# Side-chain replacements in an antibody Fv against a DUF4143 protein

The target was a bacterial DUF4143 domain-containing protein.

Target sequence: MVDQVIRILGARNEECFFWSTHAGAELDLLVIRGDHRIGFEIKRTTSPAITPSMRISLSDLNLKSIDVIHAGDKTFQLSEKIRAVALPNLLTDLKKLPKF

Starting Fv, numbered sequentially along each chain: VH: EVKLQQSGAELVKPGASVKLSCTASGFGFTIYAIHWVKQRPGQGLEWIGRIVVQLRITKYDPKFQGKATITVDMYSNIAYLRLTSLTSEDTAVYYCGRANIKGTEMLWGAGTTVTVSS VL: DIELTQSPSSVPVTLGESVSISCRSSTSLEQDNAPPLLYWFLQRPGQSPQLLIYYVSNRASGVSDRFSGSGSGTDFTLRISRVEAGDFGVYYCLQNQNGLFTFGSGTKLEIK

Computed backbone of the complex, before any changes:
């Protein structure tokens, strides 16, 4: 799944960051290109919600946004900077990173 | 095991600067945030600031803007706290703490005592 | 900018009793319908702080179920049931608003 997101965005290895501990993933993916700082979280749920860790990630990593990829069938905003992205719609709803 | 080793006690003169260190043992230092906390004798805890290590993103309590600077050496796994223009108000124990990005775990050093005296 | 006021500032407690400690925020800590970023720490005499509770009510790893946190908005409580000798020290609440952390004023739990 993370690899699929990276391919759709057209991100390079040096633009991708991962946070995990022995207890599991802290943030599944952060992609940085210029001022585009986007976090990705992958959830099995069909009804994603905002978590405290997403709030921390937004402020600690100066994120522009977080995409929560979920098993449901709709893409929608959870808040101003956090959206739920339906897994079946990745190709349509994820945009390639802007070029220079 | 992951462990934070803080540098030894400092006796410094007013107006000087001091640089305290906090050394991590183990892997994964870069995936954490390092916090610095001040505690004056007989007083409560005060948050100074933190650095998100991998991206070197810092944030400070406004009271410590211009007083404190937090940096890291990722290859040596050392976080630093630099304090400038020292006064008697800076006499305190300074703790470093390591937090995961989720904010669900915290590992603390034993603290470094700084005494500002003429 | 955010102040956390704890009460009482000191409380004497007999071993085996239960006690509650209050933390009041100057502004609401509610955001985005997610649990507030409110924490509880214990600092035993001569020791570093220890995380007890994160996100209002979640116990940190290894923390006894005698500790429980609750609250919302501006009012938060740490409850300690069946106080043991290792529970004495100073308790601090801590909040995180957009990466700016504030410790509470502290509550000293001491043997009666």
């Amino acid at each position: 799944m993370v690899d699929q997101v990276i391919r759709i965005l057209g991100a390079r290895n040096e633009e991708c960051f991962f946070w995990s501990t022995h207890a599991g993933a802290e943030l599944d993916l952060l992609v940085i290109r210029g001022d585009h700082r986007i976090g990705f979280e992958i959830k099995r749920t069909t009804s994603p919600a905002i978590t405290p860790s997403m709030r921390i990630s937004l402020s600690d990593l100066n994120l522009k946004s977080i995409d929560v990829i979920h098993a449901g069938d709709k893409t929608f905003q959870l808040s101003e900077k956090i959206r739920a992205v339906a897994l079946p719609n990745l190709l349509t709803d994820l945009k390639k990173l802007p070029k220079f | 095991e992951v462990k934070l080793q803080q540098s030894g006690a400092e006796l410094v003169k007013p107006g000087a600067s001091v640089k305290l260190s906090c050394t991590a043992s183990g892997f994964g230092f870069t995936i954490y945030a390092i916090h610095w906390v001040k505690q004056r004798p007989g007083q409560g805890l005060e948050w100074i600031g933190r650095i998100v290590v991998q991206l070197r993103i810092t944030k400070y309590d406004p009271k410590f803007q211009g007083k404190a600077t937090i940096t890291v050496d990722m290859y040596s796994n050392i976080a630093y706290l630099r304090l400038t223009s020292l006064t008697s108000e800076d006499t305190a124990v300074y703790y470093c703490g390591r937090a995961n990005i989720k904010g669900t775990e915290m590992l603390w050093g034993a603290g470094t005592t700084v005494t500002v005296s003429s | 900018d955010i102040e956390l006021t704890q009460s009482p500032s000191s409380v004497p407690v007999t071993l085996g009793e239960s006690v509650s400690i209050s933390c009041r925020s100057s502004t609401s800590l509610e955001q985005d319908n997610a649990p507030p970023l409110l924490y509880w720490f214990l600092q035993r005499p001569g020791q570093s702080p220890q995380l007890l509770i994160y996100y209002v009510s979640n116990r940190a790893s290894g923390v006894s179920d005698r500790f429980s946190g609750s609250g919302s908005g501006t009012d938060f409580t740490l409850r300690i049931s069946r106080v043991e000798a290792g529970d004495f020290g100073v308790y601090y609440c801590l909040q995180n608003q957009n990466g700016l952390f504030t410790f509470g004023s502290g509550t000293k739990l001491e043997i009666k």

All structures and effects on binding described here were computed, not measured by experiment.

1. All told, the heavy V52A + light L37M variant was predicted to bind far more weakly than its parent, the starting Fv. In the parent, heavy V52 in CDR-H2 lay against target D60, and light L37 in CDR-L1 met target P52, R55 and I56. The variant could not be placed reliably, so its contacts were unknown. Either the shorter alanine or the more flexible methionine may have spoiled the fit. The parent was kept.

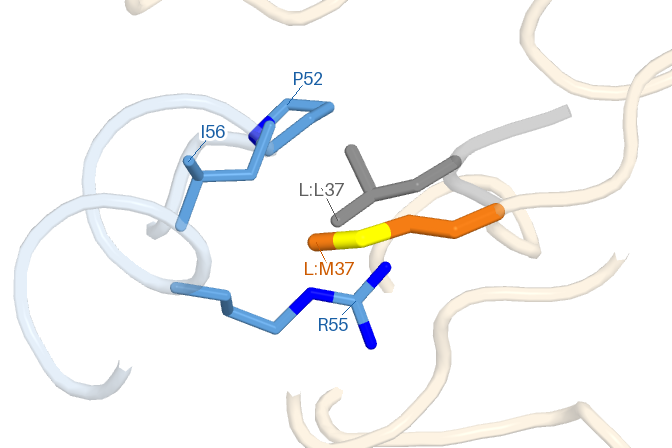
Light L37M is shown with target P52, R55 and I56, with the old side chain gray, the new one orange and target residues blue. Here and below, any dashes link polar atoms that lie close in one sampled model; the discussion ignores those that don't recur across predictions.

2. With heavy L55N + light D32N + light G99M, the predicted hold on the target loosened greatly. Heavy L55 had rested on a hydrophobic patch of target F17, W19 and I32, light D32 had touched target I50, and light G99 in CDR-L3 had grazed target S59. Polar asparagine plausibly suited that patch poorly, but three replacements and no dependable structure left the cause open. None was retained.

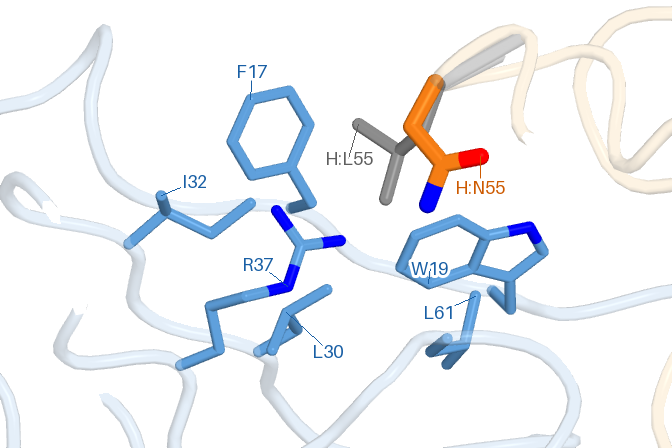
Heavy L55N, superimposed on the parent's pose, is shown with target F17, W19 and I32.

3. In a word, the prediction for light D32E was worse. The longer glutamate scarcely reached target I50, which aspartate had packed against. Light A34 shifted from target I50 to P52, and the backbone hydrogen bond between light P35 and target R55 disappeared. Since the charge was unchanged, the extra methylene probably disturbed CDR-L1. Aspartate stayed.

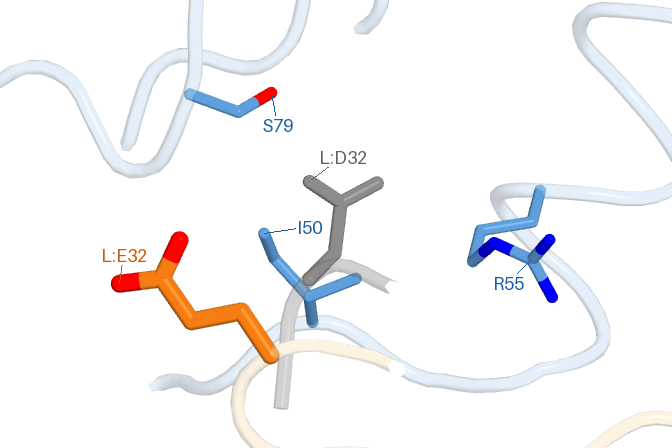
Light D32E is shown with target I50, R55 and S79.

4. The heavy R50N + light L37I + light G99Q variant was predicted to bind far worse and was discarded. Heavy R50 in CDR-H2 had formed a salt bridge with target D60, which the short, neutral asparagine hardly touched. Heavy I101 also lost its backbone hydrogen bond with target E26. Light I37 kept leucine's partners and light Q99 gained packing against target S59, so the broken salt bridge was the likeliest cause, though it was not tested alone.

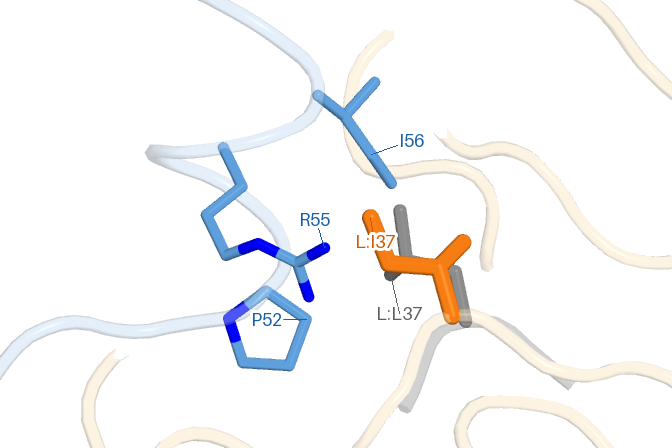
Light L37I is shown with target P52, R55 and I56.

5. All told, the heavy Y32F + light L29I + light Y55W variant was expected to bind much like the parent, which was kept. In CDR-L2, tryptophan preserved tyrosine's contact with target P52 and added S53, while light L37 lost target R55. The other two positions had only brushed the target and gained nothing. A larger ring at light 55 appeared tolerable, without evident benefit.

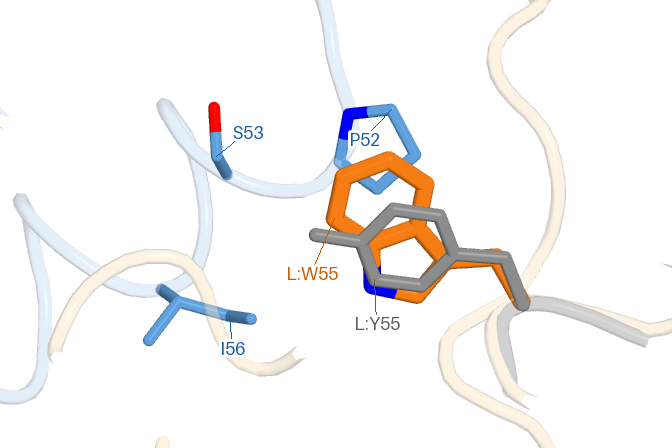
Light Y55W is shown with target P52, S53 and I56.

6. With light P35W, the modelled hold loosened. Tryptophan retained the packing on target P52 and the backbone hydrogen bond with target R55. However, light Q31 lost its hydrogen bond and packing with that arginine, which light A34 now touched, and light D32 left target I50. The bulky ring seemed to cost its neighbors their contacts, and it was rejected.

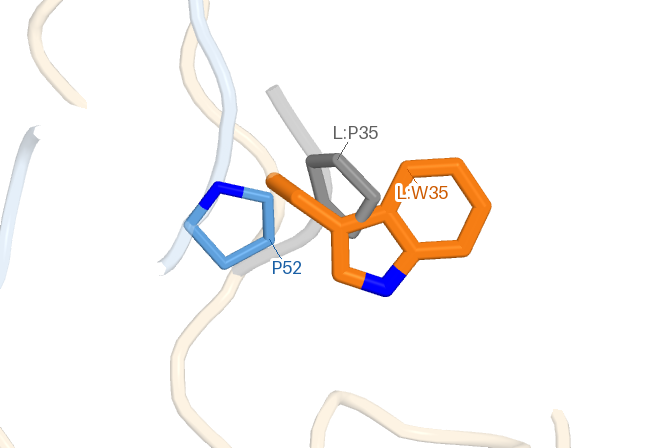
Light P35W is shown with target P52.

7. Put in one word, the computed outcome of light Y55E was worse. Glutamate still touched target P52, while heavy L55 lost target W19, a change with no obvious local explanation. Aromatic rings often pack well against proline, which could explain why tyrosine and tryptophan seemed acceptable here and a carboxylate did not. Tyrosine stayed.

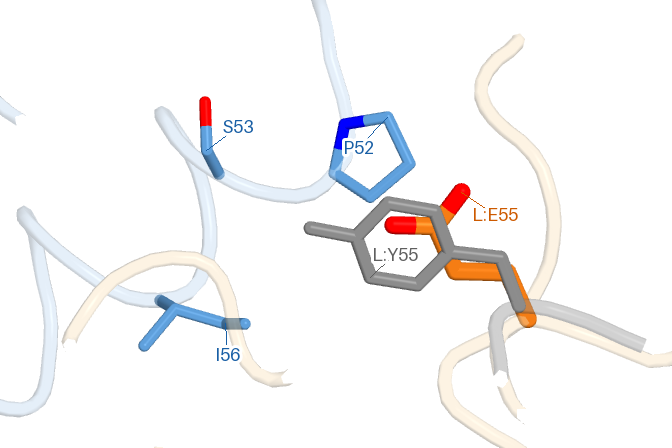
Light Y55E is shown with target P52, S53 and I56.

8. The heavy L55Y + light G99A variant was predicted to bind far worse and was dropped. No trustworthy complex emerged. Tyrosine may have been too large for leucine's place against target F17, W19 and I32. Alternatively, CDR-L3 may have needed glycine's flexibility near target S59, since designs 2 and 4 had also replaced light G99.

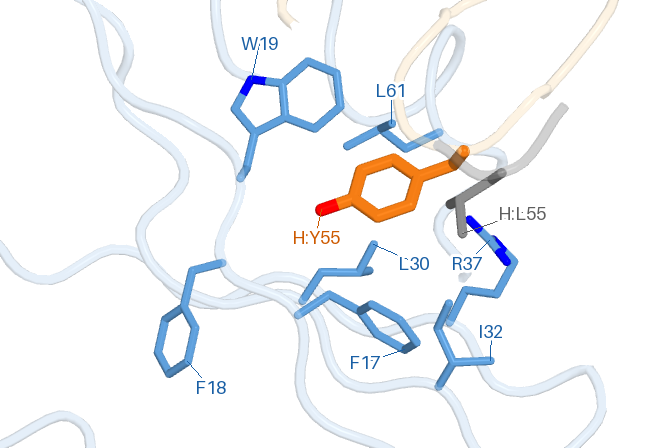
Heavy L55Y is shown with target F17, W19, I32 and their neighbors.

9. All told, the light D32G variant was predicted to bind about as strongly as the parent. Glycine gave up the contact with target I50 at little apparent cost. Read alongside design 3, this suggested that removing the side chain was easier to accommodate than lengthening it. The parent was kept.

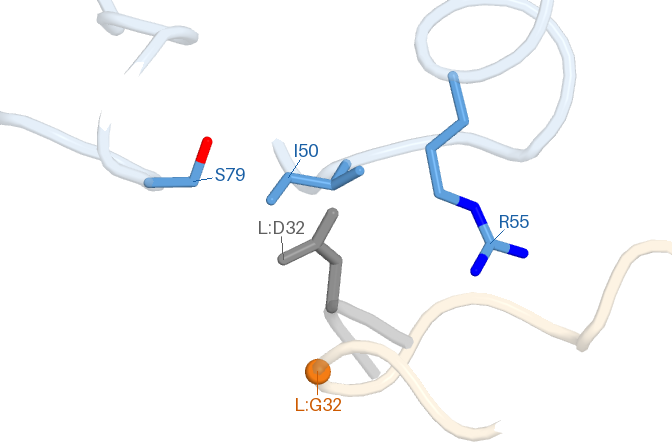
Light D32G is shown with target I50, R55 and S79.

10. With light A34S + light P35E + light L37I, the predicted hold tightened, and this design became the parent. Serine kept alanine's contact with target I50, added target T51 and hydrogen-bonded to target R55. Light E35 preserved the backbone hydrogen bond with that arginine, and light I37 still met target R55 and I56, although both lost target P52. The small hydroxyl group offered a plausible explanation, but the gain belonged to the three replacements together.

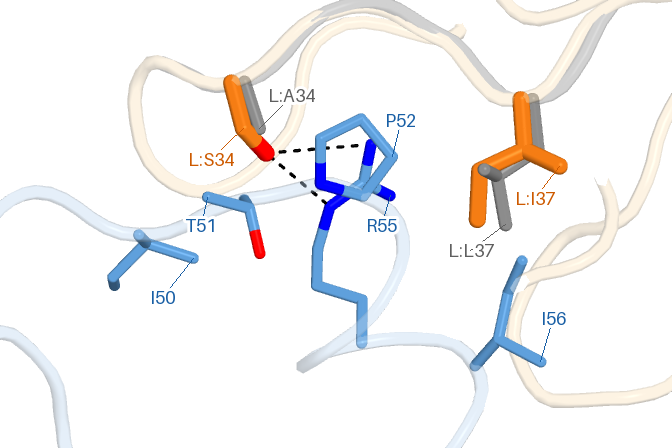
Light A34S and light L37I are shown with target I50, T51, P52, R55 and I56.

11. In a word, light S34D + light N98S was predicted to be worse. Aspartate exchanged serine's hydrogen bond for a salt bridge with target R55 and lost target T51. Light 98 only skimmed target S59 before and after. An exposed salt bridge may not have repaid the cost of stripping water from its charges, although the second replacement could also have contributed. Neither was carried forward.

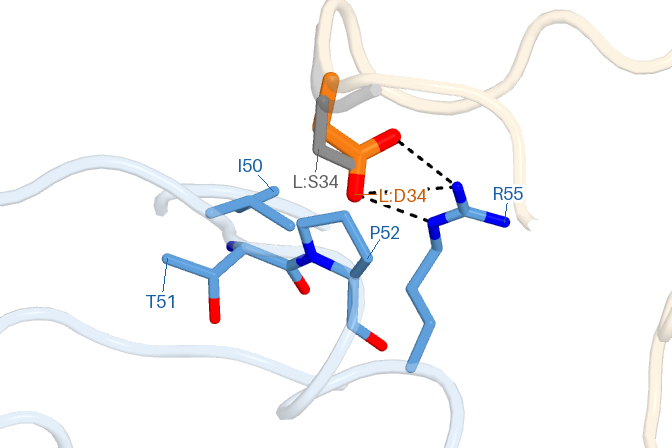
Light S34D is shown with target I50, T51, P52 and R55.

12. The heavy R50Y + heavy I57Y + light E35Y variant was computed to bind far worse and was set aside. Heavy Y50 hydrogen-bonded to the backbone of target D60 but could not supply the salt bridge, and heavy V52 lost that residue. Heavy 57 moved from target L61 to N62. Light Y35 touched target P52 but gave up the backbone bond with R55, while light D32 and S34 left target I50. New contacts elsewhere apparently did not compensate. As in design 4, a large decline accompanied removal of the arginine.

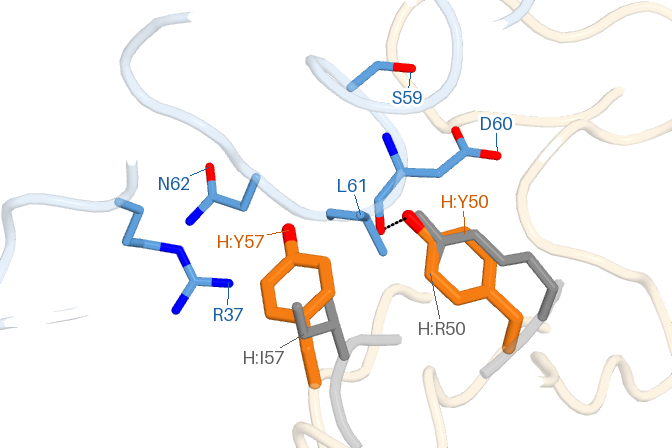
Heavy I57Y and heavy R50Y are shown with target D60, L61, N62 and their neighbors.

13. All told, the heavy I31M variant was predicted to bind more strongly, and it became the parent. In CDR-H1, isoleucine had contacted target W19 and T21, whereas methionine contacted W19 and S20. Heavy Q54 gained a hydrogen bond to the backbone of target F18, although heavy L55 lost target I32. The flexible, unbranched side chain probably settled more comfortably along this target strand.

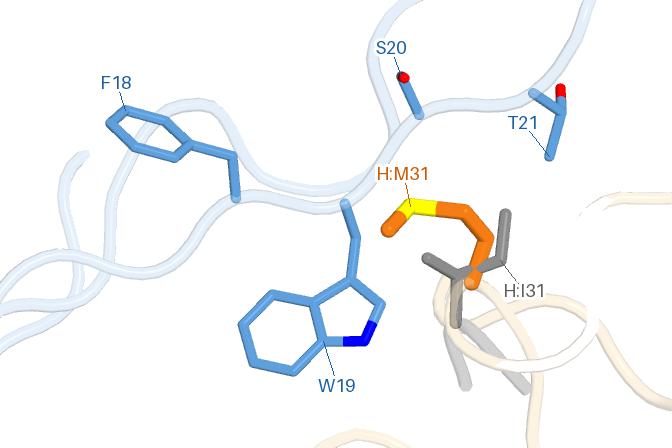
Heavy I31M is shown with target F18, W19, S20 and T21.

14. With heavy A33L + heavy I101L, the modelled hold tightened, and both replacements entered the parent. Heavy L33 reached target D60, where alanine had made no consistent contact. In CDR-H3, heavy L101 kept the packing on target W19 and the backbone bond with E26, and added target L27 and L61. Both leucines appeared to fill unused space, though their contributions were not separated.

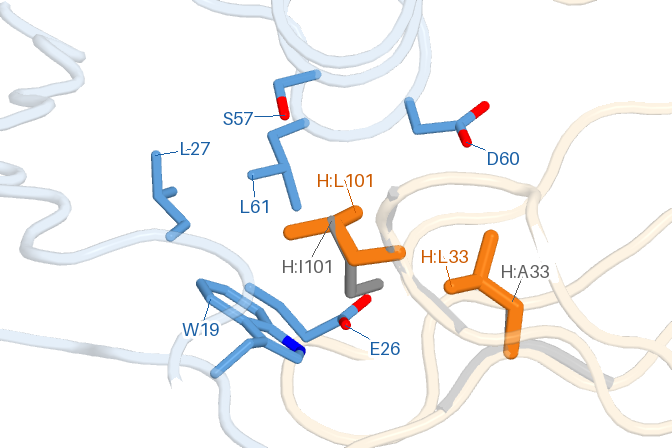
Heavy I101L and heavy A33L are shown with target W19, E26, L27, D60 and L61.

15. Summed up in a word, the prediction for heavy T30P + light L29Y was neutral. Proline, like threonine, only grazed target W19, and tyrosine lost leucine's faint contact with target R55. Light G99 gained a backbone hydrogen bond with target S59, while CDR-L1 lost some packing on target I50, T51 and R55. These changes may have offset one another, and the parent was kept.

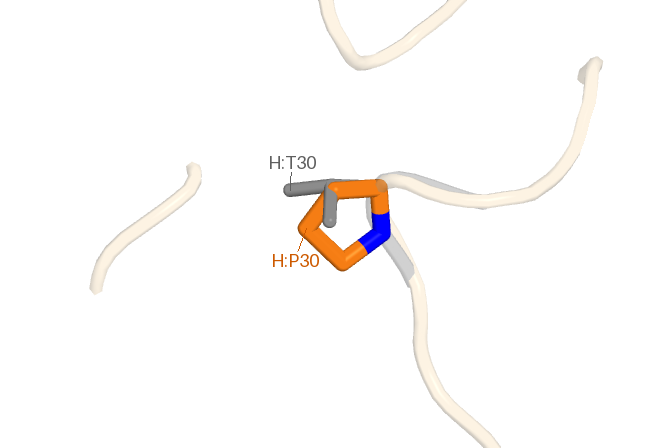
Heavy T30P is shown, with no target residue near enough to be drawn.

The best overall was design 14, which carried heavy I31M + A33L + I101L and light A34S + P35E + L37I. It was predicted to bind far better than the starting Fv, with a confidently modelled interface.

Final sequence: VH: EVKLQQSGAELVKPGASVKLSCTASGFGFTMYLIHWVKQRPGQGLEWIGRIVVQLRITKYDPKFQGKATITVDMYSNIAYLRLTSLTSEDTAVYYCGRANLKGTEMLWGAGTTVTVSS VL: DIELTQSPSSVPVTLGESVSISCRSSTSLEQDNSEPILYWFLQRPGQSPQLLIYYVSNRASGVSDRFSGSGSGTDFTLRISRVEAGDFGVYYCLQNQNGLFTFGSGTKLEIK

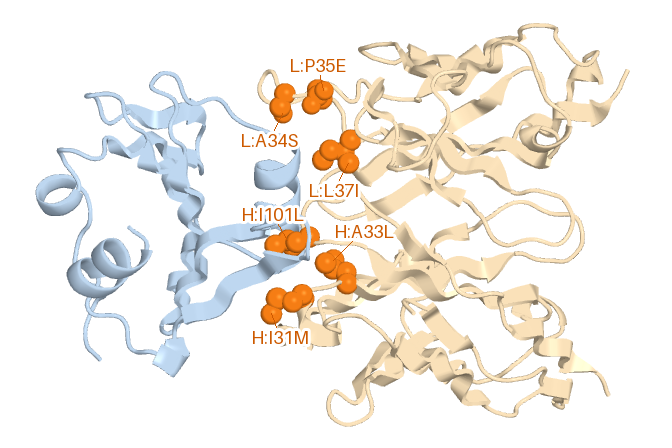
The final complex is shown with the target pale blue, the binder pale orange and side chains that differ from the start as orange spheres.

On the heavy chain, the predictions favored aliphatic side chains around target W19 and L61: methionine at 31, leucine at 55 and 101, and the original isoleucine at 57. Target D60 was best served by a salt bridge from heavy R50, flanked by heavy L33 and V52, while heavy N100, L101 and K102 made hydrogen bonds with target E26. On the light chain, the predictions favored hydrogen bonds to target R55 from Q31, a small neutral S34 and, through a backbone bond, E35, together with I37 against target I56 and an aromatic residue at light 55 against target P52.

Single replacements argued against glutamate at light 32 or 55 and tryptophan at light 35. Combined replacements argued, less conclusively, against aspartate at light 34 and against replacing heavy R50, heavy L55 or light G99.